# A minibinder for a 50S ribosomal protein L7ae-like protein

The surface that this binder covers on the 50S ribosomal protein L7ae-like protein from Eubacteriales is built mostly from helices and loops. It mixes nonpolar side chains with polar and charged ones.

Target sequence: MTDELVSLIKSSDKVVGTKQVIKAIMDGTLRCVIVSDDADGYMVDKVEKAAKSANVKVYHTASMVELGKVCGIEVAALTAGIKK

Starting minibinder, 93 residues: GVSEEDLSPDERRLLEAFREMVEALEEEADEEAIERILDEIREVKPDLREILEAAYKAFGPGFSADDFYSYVLVLGNVSRELKEAIREWMESR

Here is the predicted structure of the unmutated complex.
């Protein structure tokens, strides 16, 4: 994960959790989403399809554990959305 | 795919608890129902129960069946056979 993306995540209002991220994508309130590549492919595809249909930029990171840490939660995160 | 007959008794209990949890999360069941299912998971795989309880508390109402599925498959330390049975069930729904 690039230093620029880490800085964006840490400095932004964010949504975590797949249900909340997909809802926010459909509501048009996100500037981008991050998905973790070590999450199950079924779930990654679900988020990517929603983001593509809503024309929301998708970034990838290698690790659910790292994403959770960067988002400031004490658990792993499959995906996160960055609020506009 | 993998048949349920290929799973150990504990793995079959985990598969059933997995199915119950997915349904409970989709129905937005109350915390008492969720805790009962977590207790079933504790009976056969207490480390997984601890991971799931931490996630449920951290996400609150945002903890979905999709998040639960990912936690079990990626972080749950479950066998390949059980992962395949879980994937097949989720895909057939």
């Amino acid at each position: 994960m690039t230093d620029e993306l880490v800085s964006l995540i840490k400095s932004s209002d964010k949504v975590v959790g797949t249900k909340q991220v997909i809802k926010a994508i459909m509501d048009g309130t996100l500037r981008c989403v991050i998905v973790s590549d070590d999450a199950d492919g079924y779930m990654v595809d679900k988020v990517e399809k929603a983001a593509k249909s809503a024309n929301v930029k998708v970034y990838h990171t290698a690790s659910m554990v790292e994403l959770g840490k960067v988002c400031g939660i004490e658990v792993a995160a499959l995906t996160a959305g960055i609020k506009k | 795919g993998v048949s349920e007959e290929d799973l150990s008794p504990d793995e079959r209990r985990l598969l059933e608890a997995f199915r119950e949890m997915v349904e409970a999360l989709e129905e937005e069941a109350d915390e008492e129902a969720i805790e009962r299912i977590l207790d079933e998971i504790r009976e056969v795989k207490p480390d997984l129960r601890e991971i799931l309880e931490a996630a449920y508390k951290a996400f609150g109402p945002g903890f979905s069946a999709d998040d639960f599925y990912s936690y079990v498959l990626v972080l749950g330390n479950v066998s390949r056979e059980l992962k395949e049975a879980i994937r097949e069930w989720m895909e057939s729904r």

All structures here are computed rather than measured, as is every verdict on whether a swap helps, harms or leaves binding alone. Each variant is made from the parent sequence, the best design so far, and compared with it. The first parent has no reliably modelled position on the target.

1. A58M and F59P in binder helix 4, with V74A in helix 5, are predicted to weaken binding. Neither parent nor variant settles convincingly on the target, so contacts cannot explain the result. Proline tends to disrupt helices, but its effect is not isolated here.

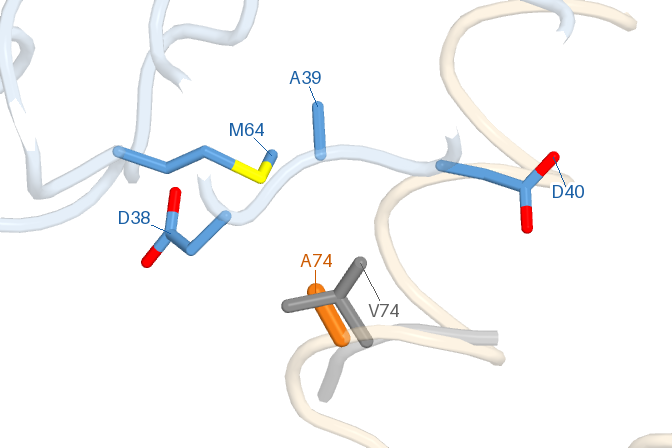
Binder swap V74A, with the old side chain in gray, the new one in orange and target residues D38, A39, D40 and M64 in blue. Dashes in these pictures mark polar contacts in a single prediction; a bond that most other predictions lack is treated as absent in the text.

2. With L73M in helix 5, predicted binding is about the same. The flexible methionine that replaces the branched leucine only grazes target D40, which suggests that it adds little to recognition. The parent sequence stays.

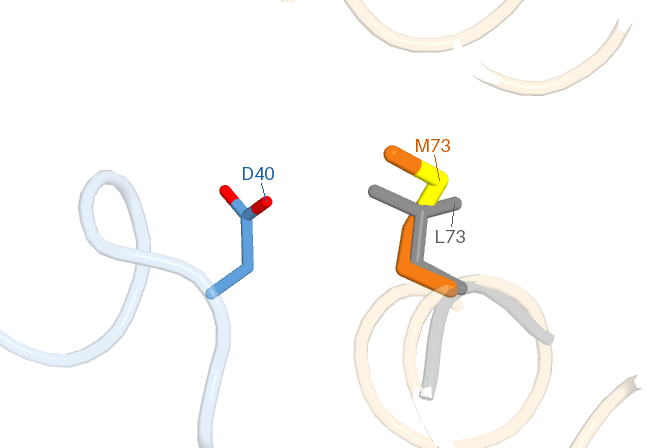
Binder swap L73M with target D40.

3. A variant combining G62P in a loop with D66N and S70Q in helix 5 ranks worse. The swaps restrict the backbone, remove a negative charge and lengthen a polar side chain. The binder's placement remains uncertain, leaving no dependable contacts to interpret.

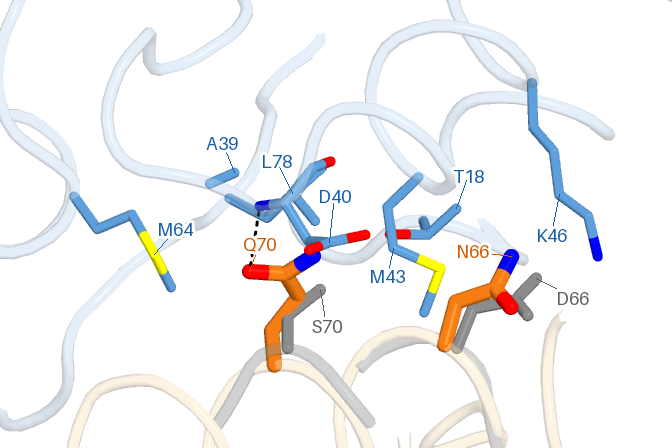
Binder swaps S70Q and D66N with target residues including T18, M43, K46 and M64.

4. F59Y in helix 4 and Y71I in helix 5 leave expected affinity roughly unchanged. One position gains a hydroxyl, while the other trades a phenol ring for a branched hydrocarbon. No clear binding geometry emerges, and neither swap is kept.

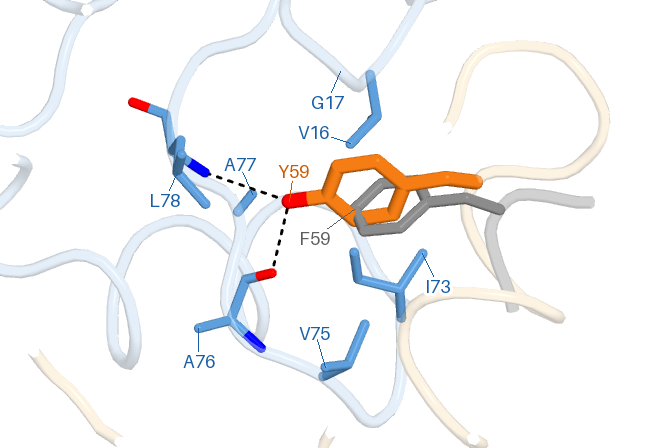
Binder swap F59Y with target residues including V16, G17, I73, V75 and A76.

5. R87K in helix 6 ranks about level with the parent sequence. Lysine preserves the positive charge of arginine, and the model still cannot place the binder with confidence. The starting design remains the parent.

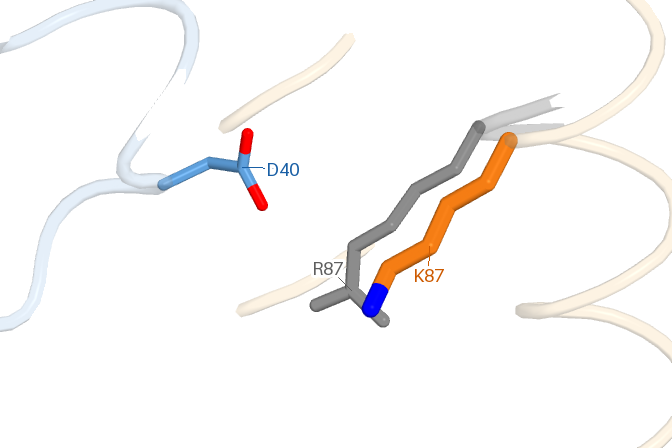
Binder swap R87K with target D40.

6. Y71Q in helix 5 is predicted to strengthen binding. The binder now takes a defined position, with Q71 resting against target A76 and hydrogen bonding to its backbone. A slender, flexible side chain ending in an amide probably suits this target loop better than a bulky ring does. This variant becomes the parent sequence.

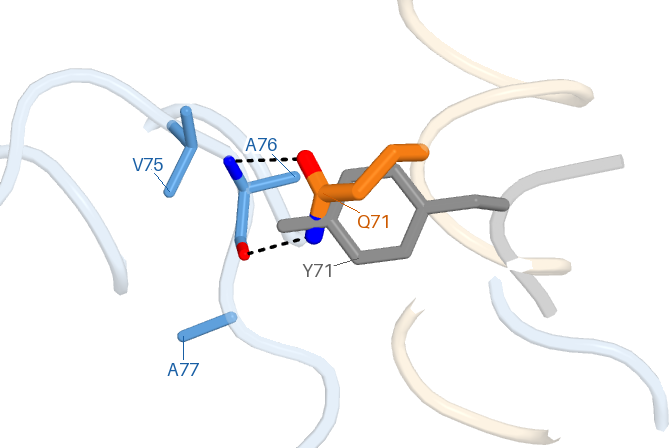
Binder swap Y71Q with target V75, A76 and A77.

7. Together, F59Q in helix 4 and D66A in helix 5 are expected to reduce affinity sharply. In the parent, the F59 ring lies on a nonpolar patch formed by target V16, G17, I73 and V75, while binder D66 meets target M43 and forms a salt bridge with target K46. The variant loses its defined position. Removing the ring, the charge or both could be responsible.

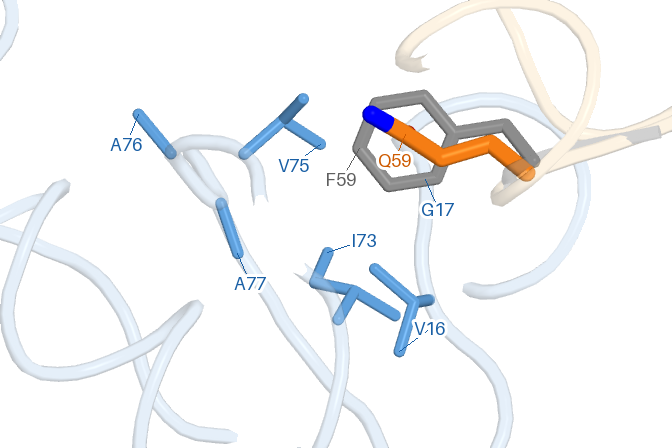
Binder swap F59Q with target residues including V16, G17, I73 and V75.

8. After D67I in helix 5, predicted binding is far weaker. The aspartate sits against target G17 and hydrogen bonds to the backbone and side chain of target T18. Isoleucine's side chain cannot make such bonds, and the binder is no longer reliably placed, so this polar contact appears to be an anchor.

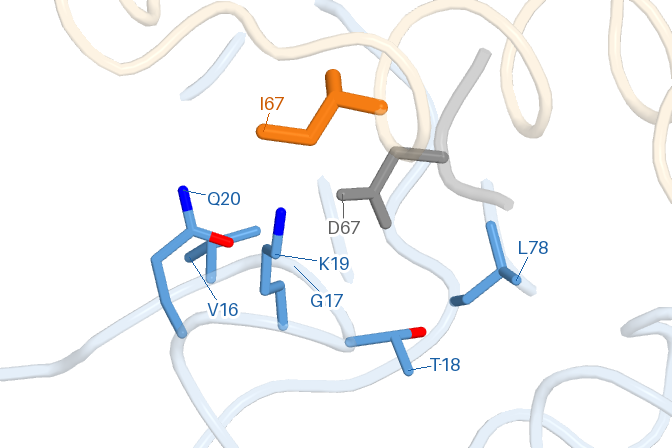
Binder swap D67I with target residues including G17, T18 and K19.

9. Q71V in helix 5 ranks far worse. Valine is shorter than glutamine and lacks the amide that bonds to the backbone of target A76, and the binding geometry again becomes uncertain. Taken with the earlier tyrosine and isoleucine, this suggests that nonpolar bulk cannot replace a well-placed hydrogen bond here.

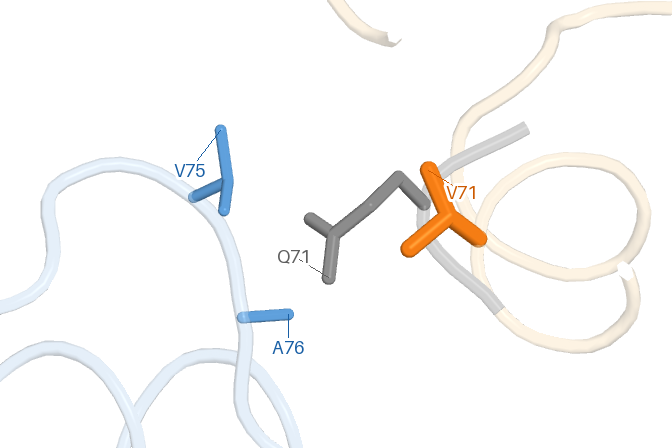
Binder swap Q71V with target V75 and A76.

10. The variant with loop swaps G62N and F63L, plus L75Y in helix 5, is predicted to bind better. Binder Y75 keeps the leucine's contact with target V75 and A76 and adds a hydrogen bond to the A76 backbone. The new loop residues only brush the target, N62 at K19 and Q20, and L63 at K19. Elsewhere, binder Q71 gains packing against target V75 as binder A55 loses it, and binder E91 meets target Y42. The added hydrogen bond is a plausible contributor, though no swap is isolated. All three are carried forward.

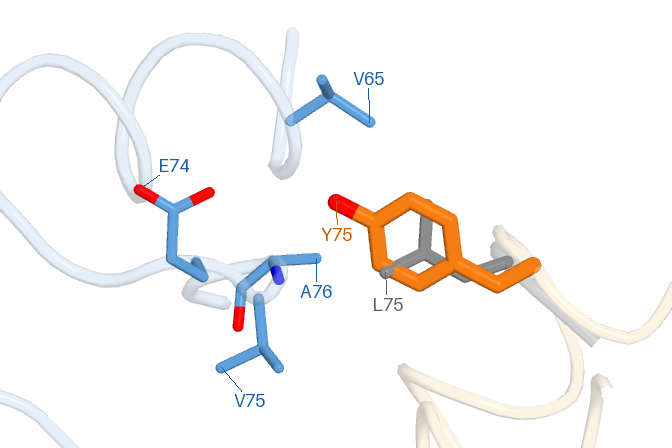
Binder swap L75Y with target V65, E74, V75 and A76.

11. A55R in helix 4 is predicted to weaken binding greatly. Alanine makes only glancing contact with target V75, yet with arginine the binder has no dependable placement. A long, charged side chain may be hard to accommodate beside this nonpolar residue.

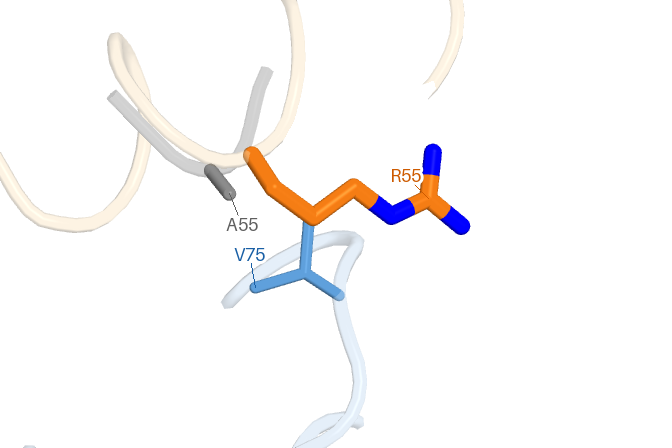
Binder swap A55R with target V75.

12. L73M in helix 5, now made in the current parent sequence, ranks better and is kept. Leucine skims target D40 and methionine makes no lasting contact with the target, so the contacts do not explain the gain. The same swap is neutral in variant 2, showing that its predicted value depends on the surrounding sequence.

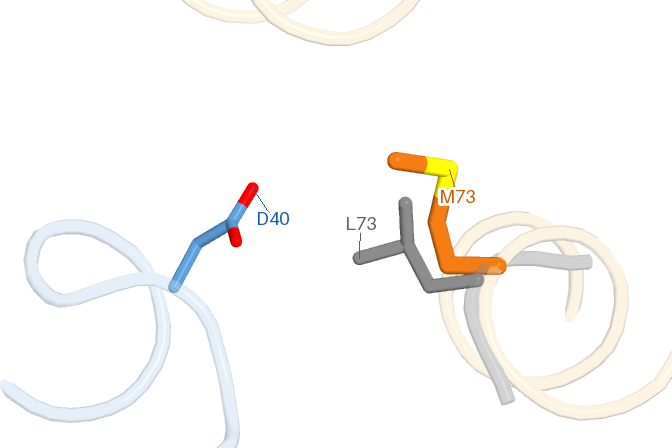
Binder swap L73M with target D40.

13. With A55W in helix 4, expected affinity is much reduced. Tryptophan, like alanine, hardly meets target V75, but contacts change elsewhere. Binder K57 loses its salt bridge to target E74, binder F59 its backbone hydrogen bond to target Q20, and binder D67 its packing against target T18, although binder N62 gains contact with Q20. As with arginine, the likely problem is bulk that disturbs how the binder sits.

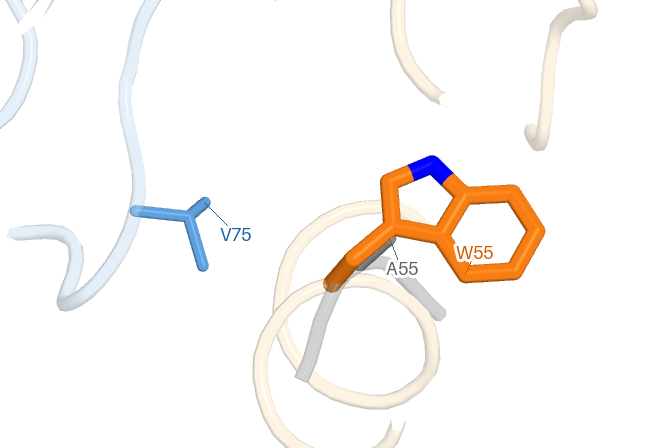
Binder swap A55W with target V75.

14. V2P in helix 1 and F59Y in helix 4 are expected to enhance affinity. Y59 retains the ring's contacts with target V16, G17, I73 and V75, and gains a hydrogen bond to the backbone of target A76 while losing its own backbone bond to target Q20. Binder N62 and Y75 settle against target Q20 and V65, respectively. Binder K57 loses its salt bridge to target E74, and binder A58 and R87 lose packing against target I73 and D40. Position 2 has no persistent target contact, making tyrosine the likelier cause, although F59Y brings no gain in variant 4, which lacks Q71. Both swaps enter the parent sequence.

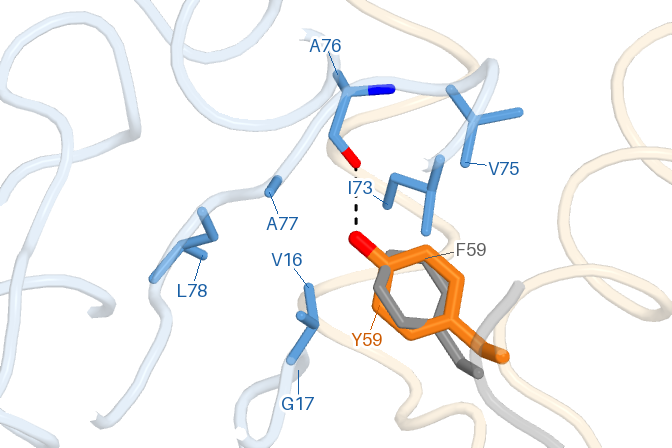
Binder swap F59Y with target residues including V16, G17, I73, V75 and A76.

15. D67T, S70L and Q71N, all in helix 5, give a variant predicted to bind far worse. L70 reaches target A39, M43 and L78 as well as M64, which serine already meets. T67, however, loses the hydrogen bonds to target T18, and N71 keeps its bond to target A76 but loses target V75. Binder Y75 also gives up its A76 bond and its contact with target V65, and binder R87 its salt bridge to target D40. Extra nonpolar contact apparently cannot offset these losses. This agrees with variant 8, though the three effects cannot be separated.

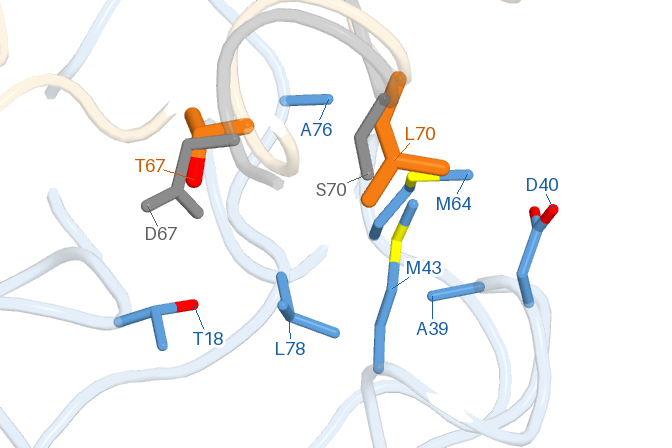
Binder swaps S70L and D67T with target residues including T18, A39, M43, M64 and L78.

16. E91K in helix 6 makes little difference to predicted binding and is not retained. The swap removes a negative charge close to target D40, which might seem helpful, and either side chain lies against target Y42. The repulsion is probably minor, with contact to the ring indifferent to the sign of the charge.

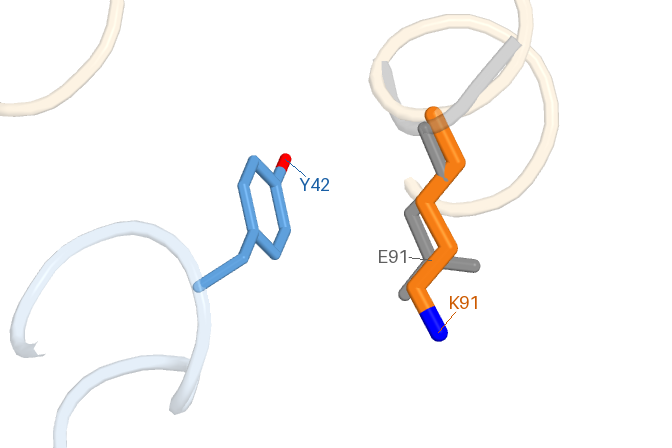
Binder swap E91K with target Y42.

17. The loop swap P61A ranks about the same, so the parent sequence stands. Proline and alanine each touch target K19 only lightly. Binder S64 loses its contact with that lysine at no evident cost, suggesting a tolerant part of the interface.

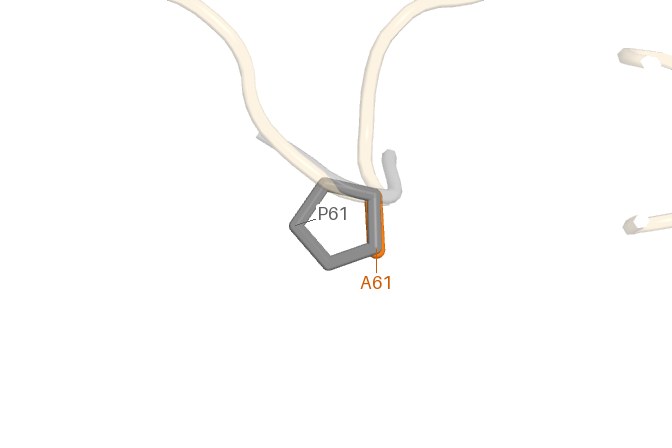
Binder swap P61A, with no target residue near enough to be drawn.

18. Predicted binding is weaker with Y69M in helix 5 and E91F in helix 6. Y69 hydrogen bonds to target D40 and lies against both D40 and M43, whereas methionine keeps only a slight touch on M43. Binder F91 does not maintain the contact with target Y42 that glutamate and lysine make. Either loss could account for the decline.

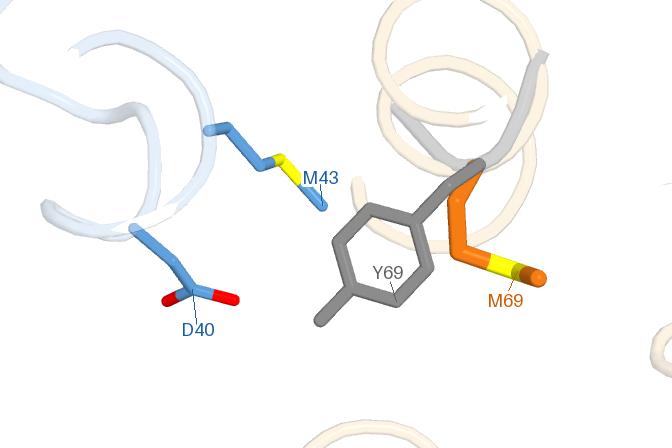
Binder swap Y69M with target D40 and M43.

19. V74E in helix 5 is expected to reduce affinity severely. Valine rests against target A76, while the glutamate instead meets target M64 and V65 and brings its charge close to target D38. Repulsion between the acids, along with the cost of placing a carboxylate among nonpolar groups, is a likely explanation.

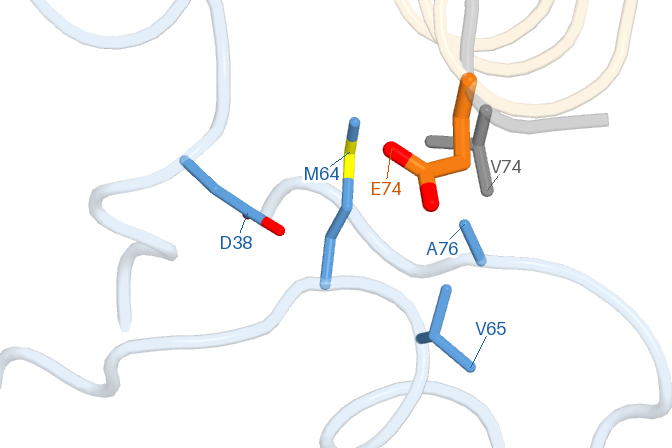
Binder swap V74E with target D38, M64, V65 and A76.

The best design overall is variant 14, which carries V2P, F59Y, G62N, F63L, Y71Q, L73M and L75Y. It is predicted to bind far better than the starting design, and its interface is modelled with confidence.

Final sequence: GPSEEDLSPDERRLLEAFREMVEALEEEADEEAIERILDEIREVKPDLREILEAAYKAYGPNLSADDFYSQVMVYGNVSRELKEAIREWMESR

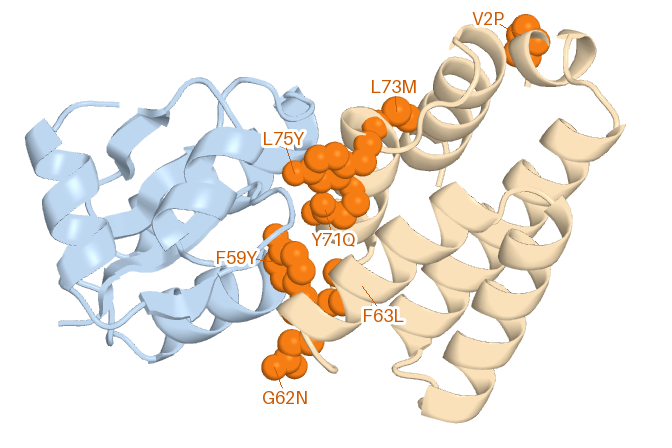
The whole final complex, with the target in pale blue, the binder in pale orange and the side chains that differ from the start as orange spheres.

The predictions favor a binder that combines nonpolar packing with hydrogen bonds to the target's backbone. Binder Y59, Q71 and Y75 all bond to the backbone of target A76 while covering nearby nonpolar residues. The evidence is most direct for glutamine at 71, since each tyrosine arrives with other swaps. Aspartate at binder position 67 appears to provide another anchor at target T18.

Around these anchors, the favored binder keeps an acid at 66 for target K46, a tyrosine at 69 for target D40 and M43, and a compact nonpolar valine at 74 for target A76. Binder R87 also pairs with D40, though its contribution is not established. Alanine at binder position 61 and lysine at 91 are tolerated. The predictions argue against a large side chain at binder position 55, a negative charge at 74, and giving up the hydrogen bonds at 67 or 71 for nonpolar contact.